A nanobody against Salmonella enterica exodeoxyribonuclease VIII

The starting design is a 119-residue nanobody that lays its CDR2 and neighbouring framework across a short strand and a helix of Salmonella enterica exodeoxyribonuclease VIII. All the complexes described here are computer models, and the binding outcomes are predicted from them rather than measured.

Target sequence: MDTEKTKSLDTGTAFHCRVLEPEEFSKRFIIAPEFNRRTSAGKEEEKTFLEECARTGITVLTAEEGRKIEFMYQSVMALTECIAGEVDQ

Starting nanobody: QVQLQESGGGLVQAGGSLRLSCAASERLSSFNSMGWYRQAPGKEREFVATIYWLGFTIYADSVKGRFTISRDNAKNTVYLQMNSLKPEDTAVYYCAANTVSGDNYGLYWGQGTQVTVSS

Backbone model:
């Protein structure tokens, strides 16, 4: 059983889901904003966000993870466009 | 530059309702989240409600069950429906948007709209 780096697998799973099953991605994953922990409003918003995510069972991706997934998604979409054009040749 | 414009504030009696609107200068799909915050004189700005691009919503405990955040993508507008208003809801309400991509990275704020709830 391969259980090393469960965090890394979750990111890869999120990326594949984003690309192949975008409707399912929106049910399983959410990208957290960078909350302002220096303010009471930011602290309350973060707490409420995490509590609701725990209640609903949705997997939280950090803002950094979200940016990485979007970058990889854009790269795949660009490559797919290029391959589709070549197939017509 | 993202621009946000709030509207719909005003004076209302306790128990009444009001709907705030926040029109964005860009498509709502450009934002990771949009939300409402409020500030009464002499108090810190307070979180009210946020809607995330994929439809996930959260509310401050003080407004849960009374306020509803929603959006209309065709109009580039986010709404805050405020029901069962109390004098304690009196504040300037600010719309905010968070983007995590492109040249518009950051947290953006509107100018605010006044809501006054009389007893």
């Amino acid at each position: 059983m391969d259980t090393e780096k469960t965090k890394s697998l979750d990111t890869g799973t999120a990326f594949h889901c984003r690309v192949l099953e975008p409707e399912e991605f929106s049910k399983r994953f959410i990208i957290a904003p960078e909350f302002n922990r220096r303010t009471s409003a930011g602290k309350e918003e973060e707490k409420t966000f995490l509590e609701e995510c725990a209640r609903t069972g949705i997997t939280v991706l950090t803002a950094e993870e979200g940016r990485k997934i979007e970058f990889m998604y854009q790269s795949v979409m660009a490559l797919t466009e290029c391959i589709a054009g070549e197939v017509d040749q | 530059q993202v621009q946000l414009q709030e509207s719909g504030g005003g004076l209302v009696q306790a128990g009444g309702s009001l709907r705030l609107s926040c029109a964005a200068s860009e498509r709502l799909s450009s934002f990771n989240s949009m939300g409402w915050y409020r500030q009464a004189p002499g108090k810190e700005r307070e979180f009210v409600a946020t809607i995330y691009w994929l439809g996930f919503t959260i509310y401050a405990d003080s407004v849960k069950g009374r306020f509803t955040i929603s959006r209309d993508n065709a109009k580039n507008t986010v709404y805050l429906q405020m029901n069962s208003l109390k004098p304690e809801d009196t504040a300037v309400y600010y719309c905010a948007a968070n983007t995590v991509s492109g040249d518009n990275y950051g947290l953006y704020w509107g100018q605010g709209t006044q809501v006054t709830v009389s007893s």

Numbering runs sequentially along each chain, with no antibody scheme. The binder's Tyr52, Phe56 and Ile58 cover a largely nonpolar patch around target Ile30 and Phe49, with binder Leu54 off to one side. Binder Tyr37 and Thr50 hydrogen-bond to target Glu45, and binder Phe47 lies along the same helix. From CDR1, Asn32 reaches the backbone of target Ile31, while Tyr105 of CDR3 bonds to target Glu34. Every mutation is in the binder and is made on the parent sequence, meaning the best design so far.

1. Thr50 to Arg and Tyr52 to Gln replace a hydrogen-bond partner of target Glu45 and a ring lying against target Ile30, Pro33 and Phe49. The mutant is predicted to bind far worse and is dropped. It cannot be placed reliably on the target, so its contacts are unknown. Crowding by arginine or loss of the aromatic cover could each be responsible.

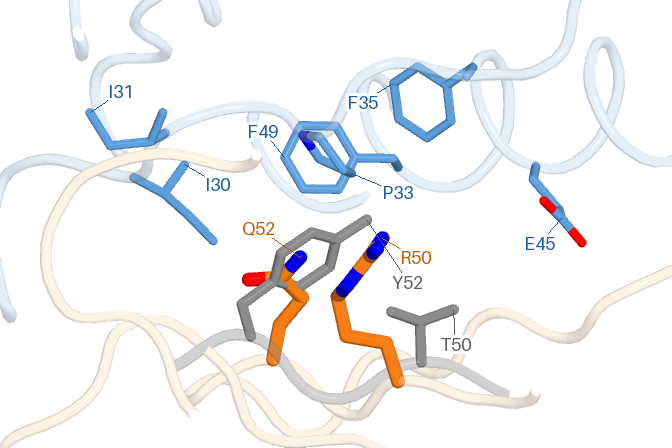
Thr50 to Arg and Tyr52 to Gln, with old side chains gray, new ones orange, and target residues including Ile30, Pro33, Glu45 and Phe49 blue. Throughout, dashed lines are the polar contacts of just the one model drawn; the description keeps to bonds found in a majority of the models.

2. Leu54 to Asn changes a CDR2 residue resting against target Phe25 and Ser26. Predicted binding is far better, and this mutant becomes the parent sequence. Asn54 hydrogen-bonds to the backbone of target Ser26 and Phe29 and touches Ile30, while binder Phe56 trades target Phe49 for Thr56. A small amide probably suits this spot because it can satisfy exposed main-chain groups that leucine only covers.

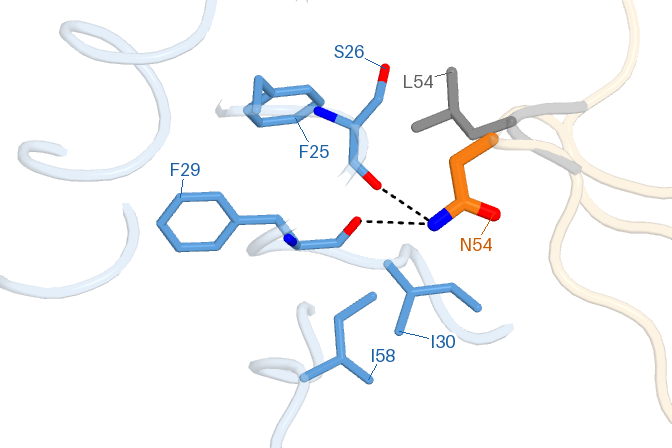
Leu54 to Asn beside target Phe25, Ser26, Phe29 and Ile30.

3. Phe56 to Trp enlarges a CDR2 ring that sits among target Ile30, Glu52, Cys53, Thr56 and Ile58. The mutation is predicted to be harmful and is not kept. Tryptophan meets exactly the same residues, suggesting that it brings extra bulk to accommodate without finding a new partner.

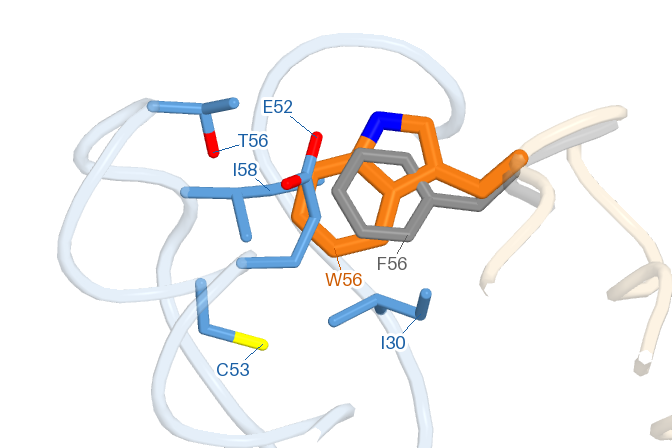
Phe56 to Trp among target Ile30, Glu52, Cys53, Thr56 and Ile58.

4. Asn54 to Phe comes with Ile58 to Asn. The old asparagine bonds to the backbone of target Ser26 and Phe29, and the isoleucine lies on target Thr48, Phe49 and Glu52. This pair is predicted to bind far worse, so the parent sequence stands. No dependable pose emerges. Phenylalanine cannot make the amide's hydrogen bonds, though a polar residue at 58 may also cost something.

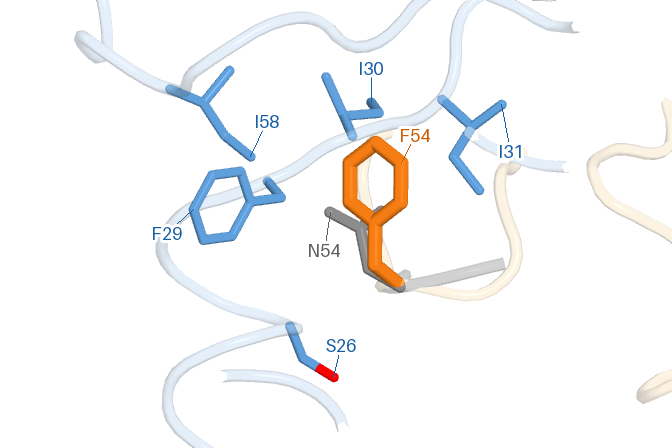
Asn54 to Phe, laid onto the earlier design's pose, near target Ser26, Phe29 and Ile30.

5. Phe56 to Met alters the contact with target Ile30, Glu52, Cys53, Thr56 and Ile58, and Gly102 to Pro changes a CDR3 residue with no lasting partner. The mutant is predicted to bind better, and both mutations join Asn54 in the parent sequence. Met56 fits against target Ile30, Phe49, Glu52 and Cys53, while Pro102 meets target Phe71 and Gln74. Methionine may mould to the patch, and proline may stiffen the loop as it adds contact, but their shares cannot be separated.

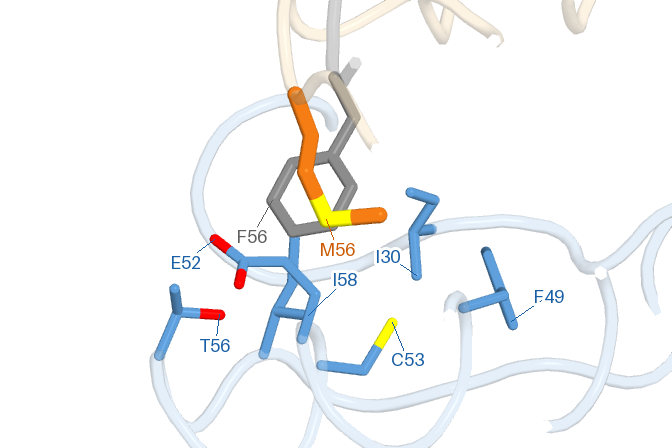
Phe56 to Met with target Ile30, Phe49, Glu52 and Cys53.

6. Leu107 to Arg puts a charge at a CDR3 position that has no consistent contact. It is predicted to be harmless but no help, and is left behind. Arginine only grazes target Glu45, apparently without forming a useful ion pair. Elsewhere binder Val100 gains target Gly66, and binder Asn32 loses its backbone hydrogen bond.

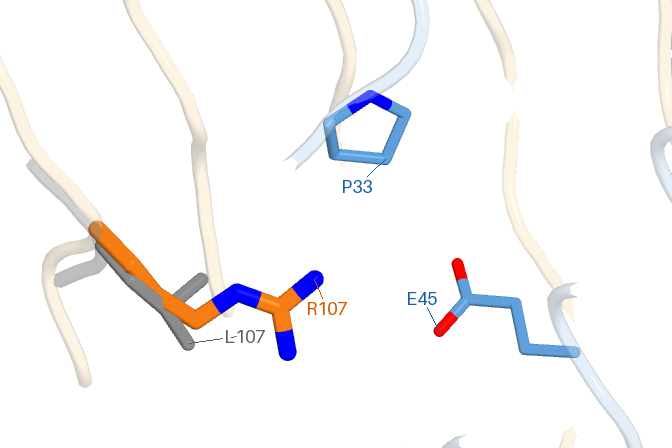
Leu107 to Arg near target Pro33 and Glu45.

7. Tyr59 to Pro and Val100 to Gln affect a CDR2 residue that just brushes target Thr48 and a CDR3 residue nestled against target Ile31, Arg67 and Glu70. Together they are predicted to be harmful, and neither is kept. Pro59 remains peripheral, and Gln100 touches target Ile31, Gly66 and Arg67. Proline might disturb the binder's strand, or glutamine might be too polar for its site.

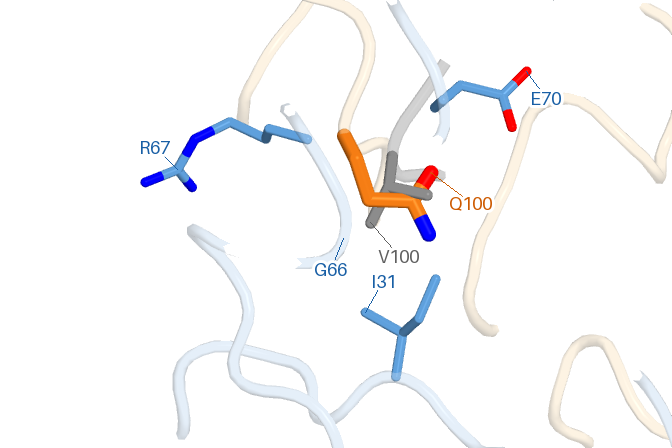
Val100 to Gln beside target Ile31, Gly66, Arg67 and Glu70.

8. Tyr105 to Ser shortens a side chain that hydrogen-bonds to target Glu34 and Arg67 and leans on the latter. Predicted binding is about the same, and the parent sequence stays. Serine hardly reaches target Arg67, while binder Val100 exchanges target Glu70 for Gly66. The tyrosine's bonds seem to be worth little, perhaps because water serves those charged groups equally well.

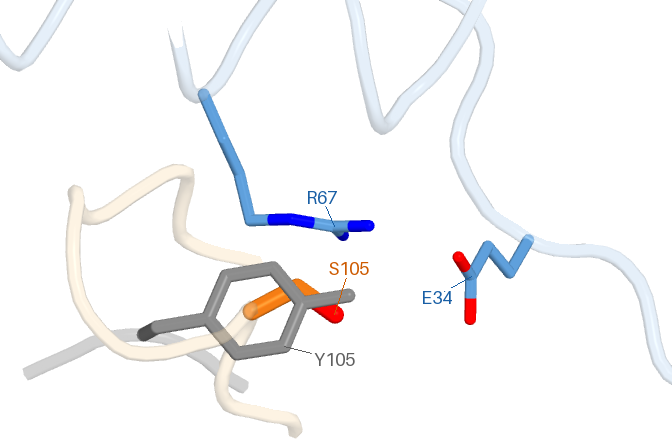
Tyr105 to Ser with target Glu34 and Arg67.

9. Asn98 to Ser, at a CDR3 position skimming target Pro33, accompanies Tyr105 to Ser, which removes the bonds to target Glu34 and Arg67. The combination is predicted to be neutral and is not adopted. The serines make only glancing contact, with target Pro33 and Arg67 respectively, so neither original side chain appears essential.

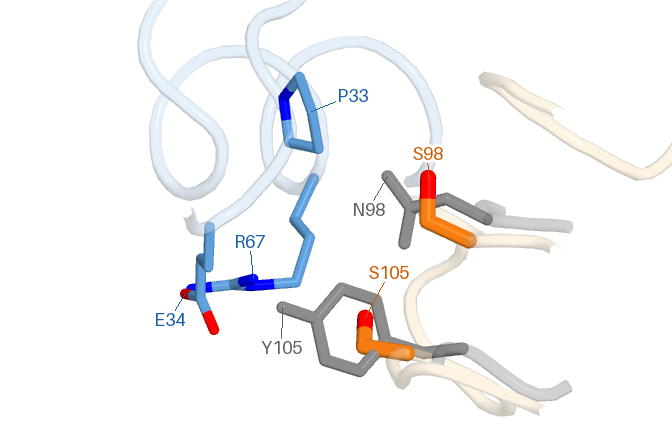
Asn98 to Ser and Tyr105 to Ser near target Pro33, Glu34 and Arg67.

10. Ile58 to Thr is combined with Tyr105 to Ser. The isoleucine covers target Thr48, Phe49 and Glu52, and the tyrosine engages target Glu34 and Arg67. This mutant is predicted to bind about as well as the parent sequence, which is retained. Thr58 loses target Phe49, Ser105 scarcely meets target Arg67, and binder Asp61 gains a salt bridge to target Lys47. Threonine's branched shape probably preserves enough of the fit.

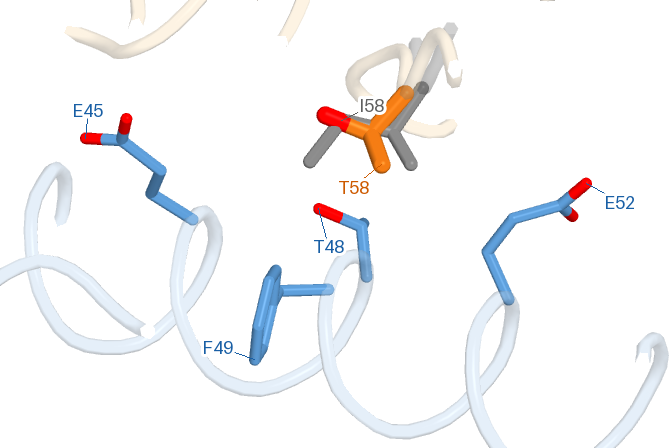
Ile58 to Thr against target Thr48, Phe49 and Glu52.

11. Asn54 to Leu and Met56 to Phe restore the starting CDR2 while keeping Pro102. In the current parent sequence, Asn54 simply rests on target Ser26, without its earlier backbone bonds, and Met56 contacts target Ile30, Phe49, Glu52 and Cys53. The reversion is predicted to be very harmful and is discarded. Both positions keep their partners and binder Pro102 loses target Gln74, which hardly explains so large a drop. Mutant 2 makes position 54 the likelier cause.

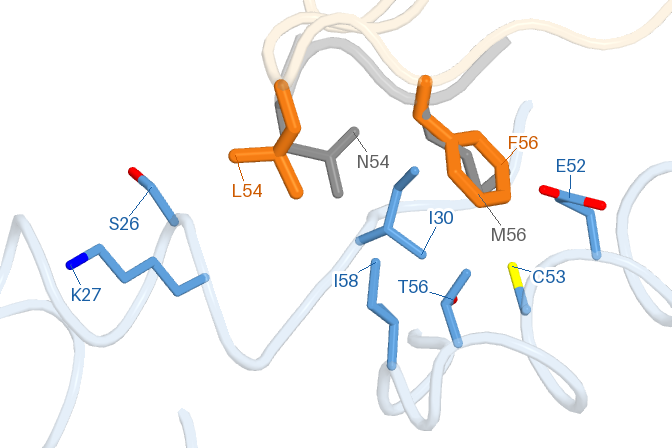
Asn54 to Leu and Met56 to Phe with target Ser26, Ile30, Glu52 and Cys53.

12. Ser33 to His changes a CDR1 residue with no stable contact, and Asn54 to Tyr changes the neighbour of target Ser26. The prediction is for far worse binding, and both are dropped. His33 reaches target Pro33, and Tyr54 stays on Ser26. A poor match for large residues at 54 would fit the earlier mutants, although the histidine may contribute.

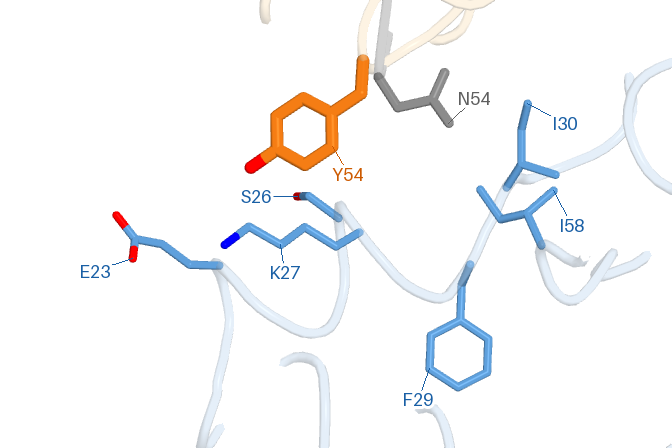
Asn54 to Tyr near target Ser26, Lys27, Phe29 and Ile30.

13. Ile58 to Thr, now alone, trims the side chain on target Thr48, Phe49 and Glu52. It is predicted to be harmless, with no gain to carry forward. Threonine retains only target Thr48, binder Pro102 picks up target Glu70, and binder Glu44 loses its bond to target Ser40. Full nonpolar coverage from position 58 seems dispensable.

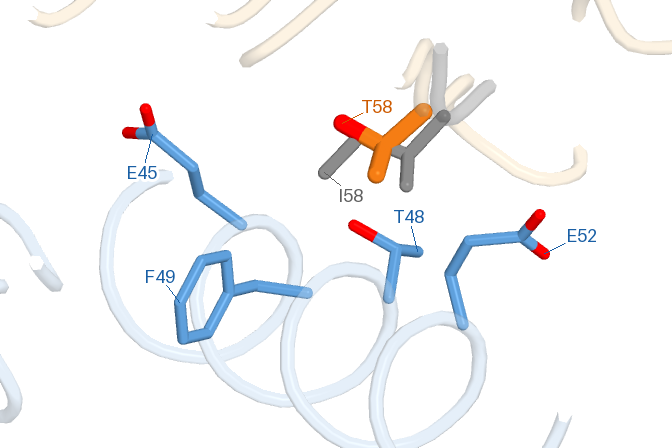
Ile58 to Thr beside target Glu45, Thr48, Phe49 and Glu52.

14. Thr57 to Asn and Val100 to Leu alter a faint CDR2 contact with target Glu52 and a closer CDR3 contact with target Ile31, Arg67 and Glu70. Predicted binding is essentially unchanged, and the parent sequence remains. Asn57 stays at the margin, while Leu100 meets target Ile31, Gly66 and Glu70, where there appears to be room for a larger hydrophobic group.

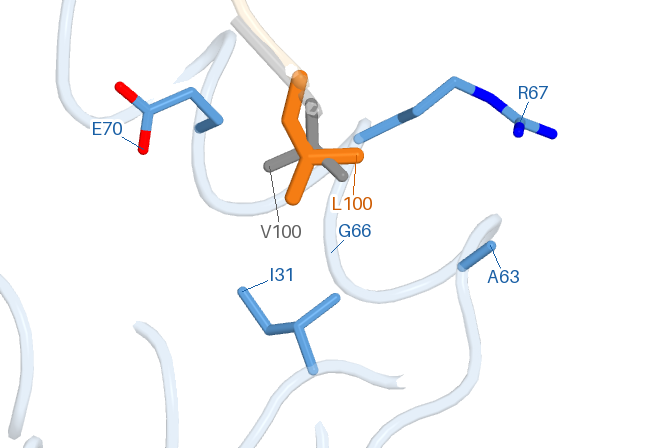
Val100 to Leu among target Ile31, Gly66, Arg67 and Glu70.

15. Phe31 to Ile replaces a CDR1 ring that makes no persistent contact with the target. The mutation is predicted to be neutral and is not taken up. Isoleucine finds no partner either, as one would expect outside the interface.

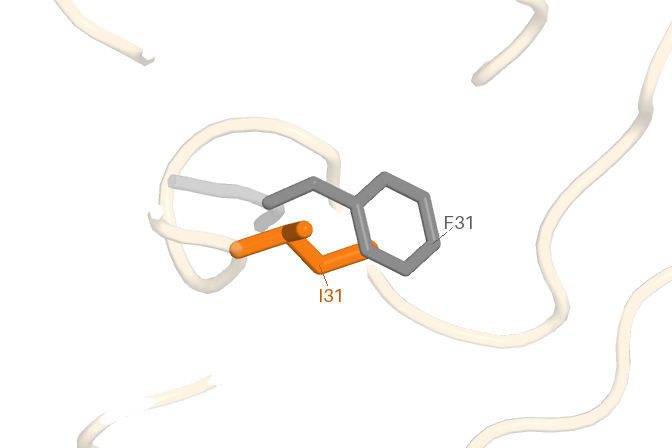
Phe31 to Ile, with no target residue close enough to be drawn.

16. Asn54 to Arg places a long, charged side chain where the amide meets target Ser26. The mutant is predicted to bind worse, so asparagine stays. Arginine also touches target Ser26 and gains no salt bridge. The contacts do not account for the loss, but it suggests that compactness matters here as well as polarity.

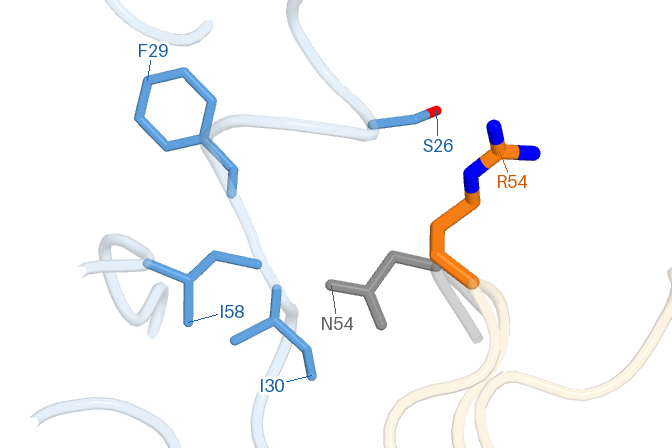
Asn54 to Arg beside target Ser26, Phe29 and Ile30.

17. Ser33 to Tyr and Pro102 to Tyr put aromatic rings at an unengaged CDR1 position and at the contact with target Phe71 and Gln74. The pair is predicted to be harmful and is set aside. Tyr33 reaches target Pro33 and Tyr102 keeps the proline's partners, but binder Phe47 loses target Ala41 and binder Val100 loses target Glu70. Added bulk may shift the nanobody, or CDR3 may miss the proline's rigidity.

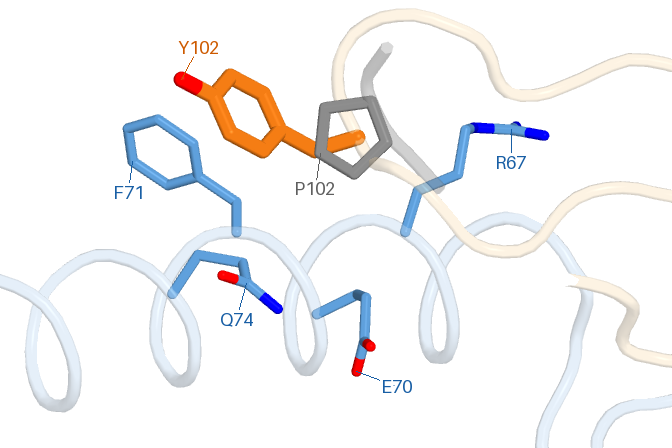
Pro102 to Tyr near target Glu70, Phe71 and Gln74.

18. Val100 to Tyr enlarges the residue lying between target Ile31, Arg67 and Glu70. The mutant is predicted to bind about equally well, and valine is retained. Tyrosine keeps those partners, adds target Ala63 and Gly66, and hydrogen-bonds to the backbone of target Ala32. The cost of fitting the ring and stripping water from its hydroxyl may offset the wider contact.

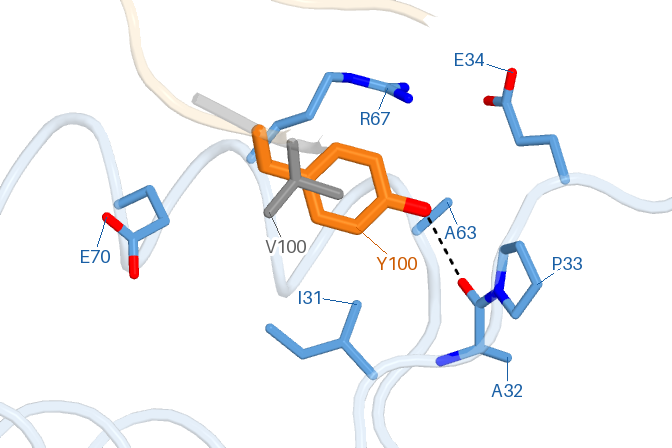
Val100 to Tyr with target Ile31, Ala32, Ala63, Arg67 and Glu70.

19. Asn32 to Met and Tyr52 to His replace the amide bonded to the backbone of target Ile31 and the ring that covers target Ile30, Pro33 and Phe49 while bonding to Glu45. Predicted binding is worse, and neither is kept. Met32 touches target Ile31 and Pro33, and His52 keeps the ring's nonpolar partners. Both hydrogen bonds disappear, however, along with that from binder Thr50 to target Glu45. These polar losses are a plausible cause, though neither mutation can be singled out.

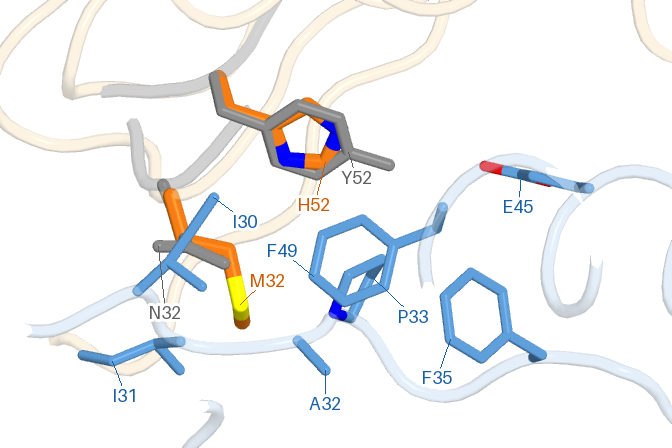
Asn32 to Met and Tyr52 to His near target Ile31, Pro33, Glu45 and Phe49.

The best design overall is mutant 5, which carries Leu54 to Asn, Phe56 to Met and Gly102 to Pro. It is predicted to bind far better than the starting nanobody, and its interface is modelled with moderate confidence.

Final nanobody: QVQLQESGGGLVQAGGSLRLSCAASERLSSFNSMGWYRQAPGKEREFVATIYWNGMTIYADSVKGRFTISRDNAKNTVYLQMNSLKPEDTAVYYCAANTVSPDNYGLYWGQGTQVTVSS

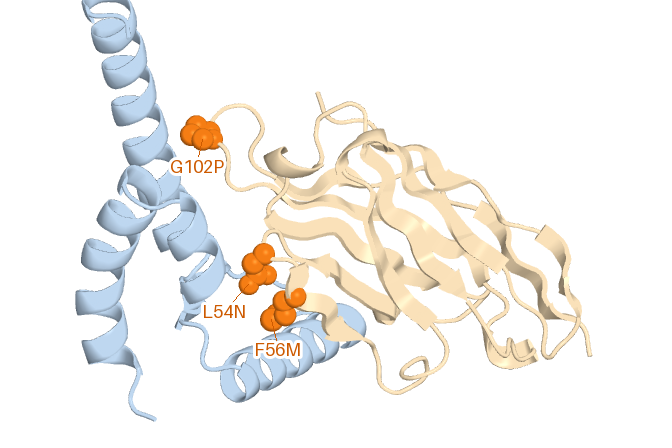
The final complex, with the target pale blue, the binder pale orange, and the changed side chains Asn54, Met56 and Pro102 as orange spheres.

The predictions favor, most clearly, a compact amide at binder position 54 beside target Ser26. Asparagine outperforms leucine and arginine in direct comparisons, although its backbone hydrogen bonds do not persist in the final model. They also favor methionine at 56, on the patch around target Ile30 and Phe49, together with proline at 102 against target Phe71 and Gln74.

The centre of the favored interface keeps binder Tyr37, Thr50 and Tyr52 as hydroxyl partners for target Glu45, binder Phe47 and Tyr52 as aromatic cover, and binder Asn32 on the backbone of target Ile31. Of these binder positions, 32, 50 and 52 are tested only in double mutants, and 37 and 47 not at all. There is more freedom elsewhere on the binder: 58 accepts threonine, 100 accepts leucine or tyrosine, and the changes tried at 31, 57, 98, 105 and 107 make little predicted difference.

The models argue against large or greasy residues at 54 and tryptophan at 56. With the caution due to paired mutations, they also discourage rings at 33, tyrosine at 102, proline at 59 with glutamine at 100, and changes that break up the hydrogen bonds around target Glu45.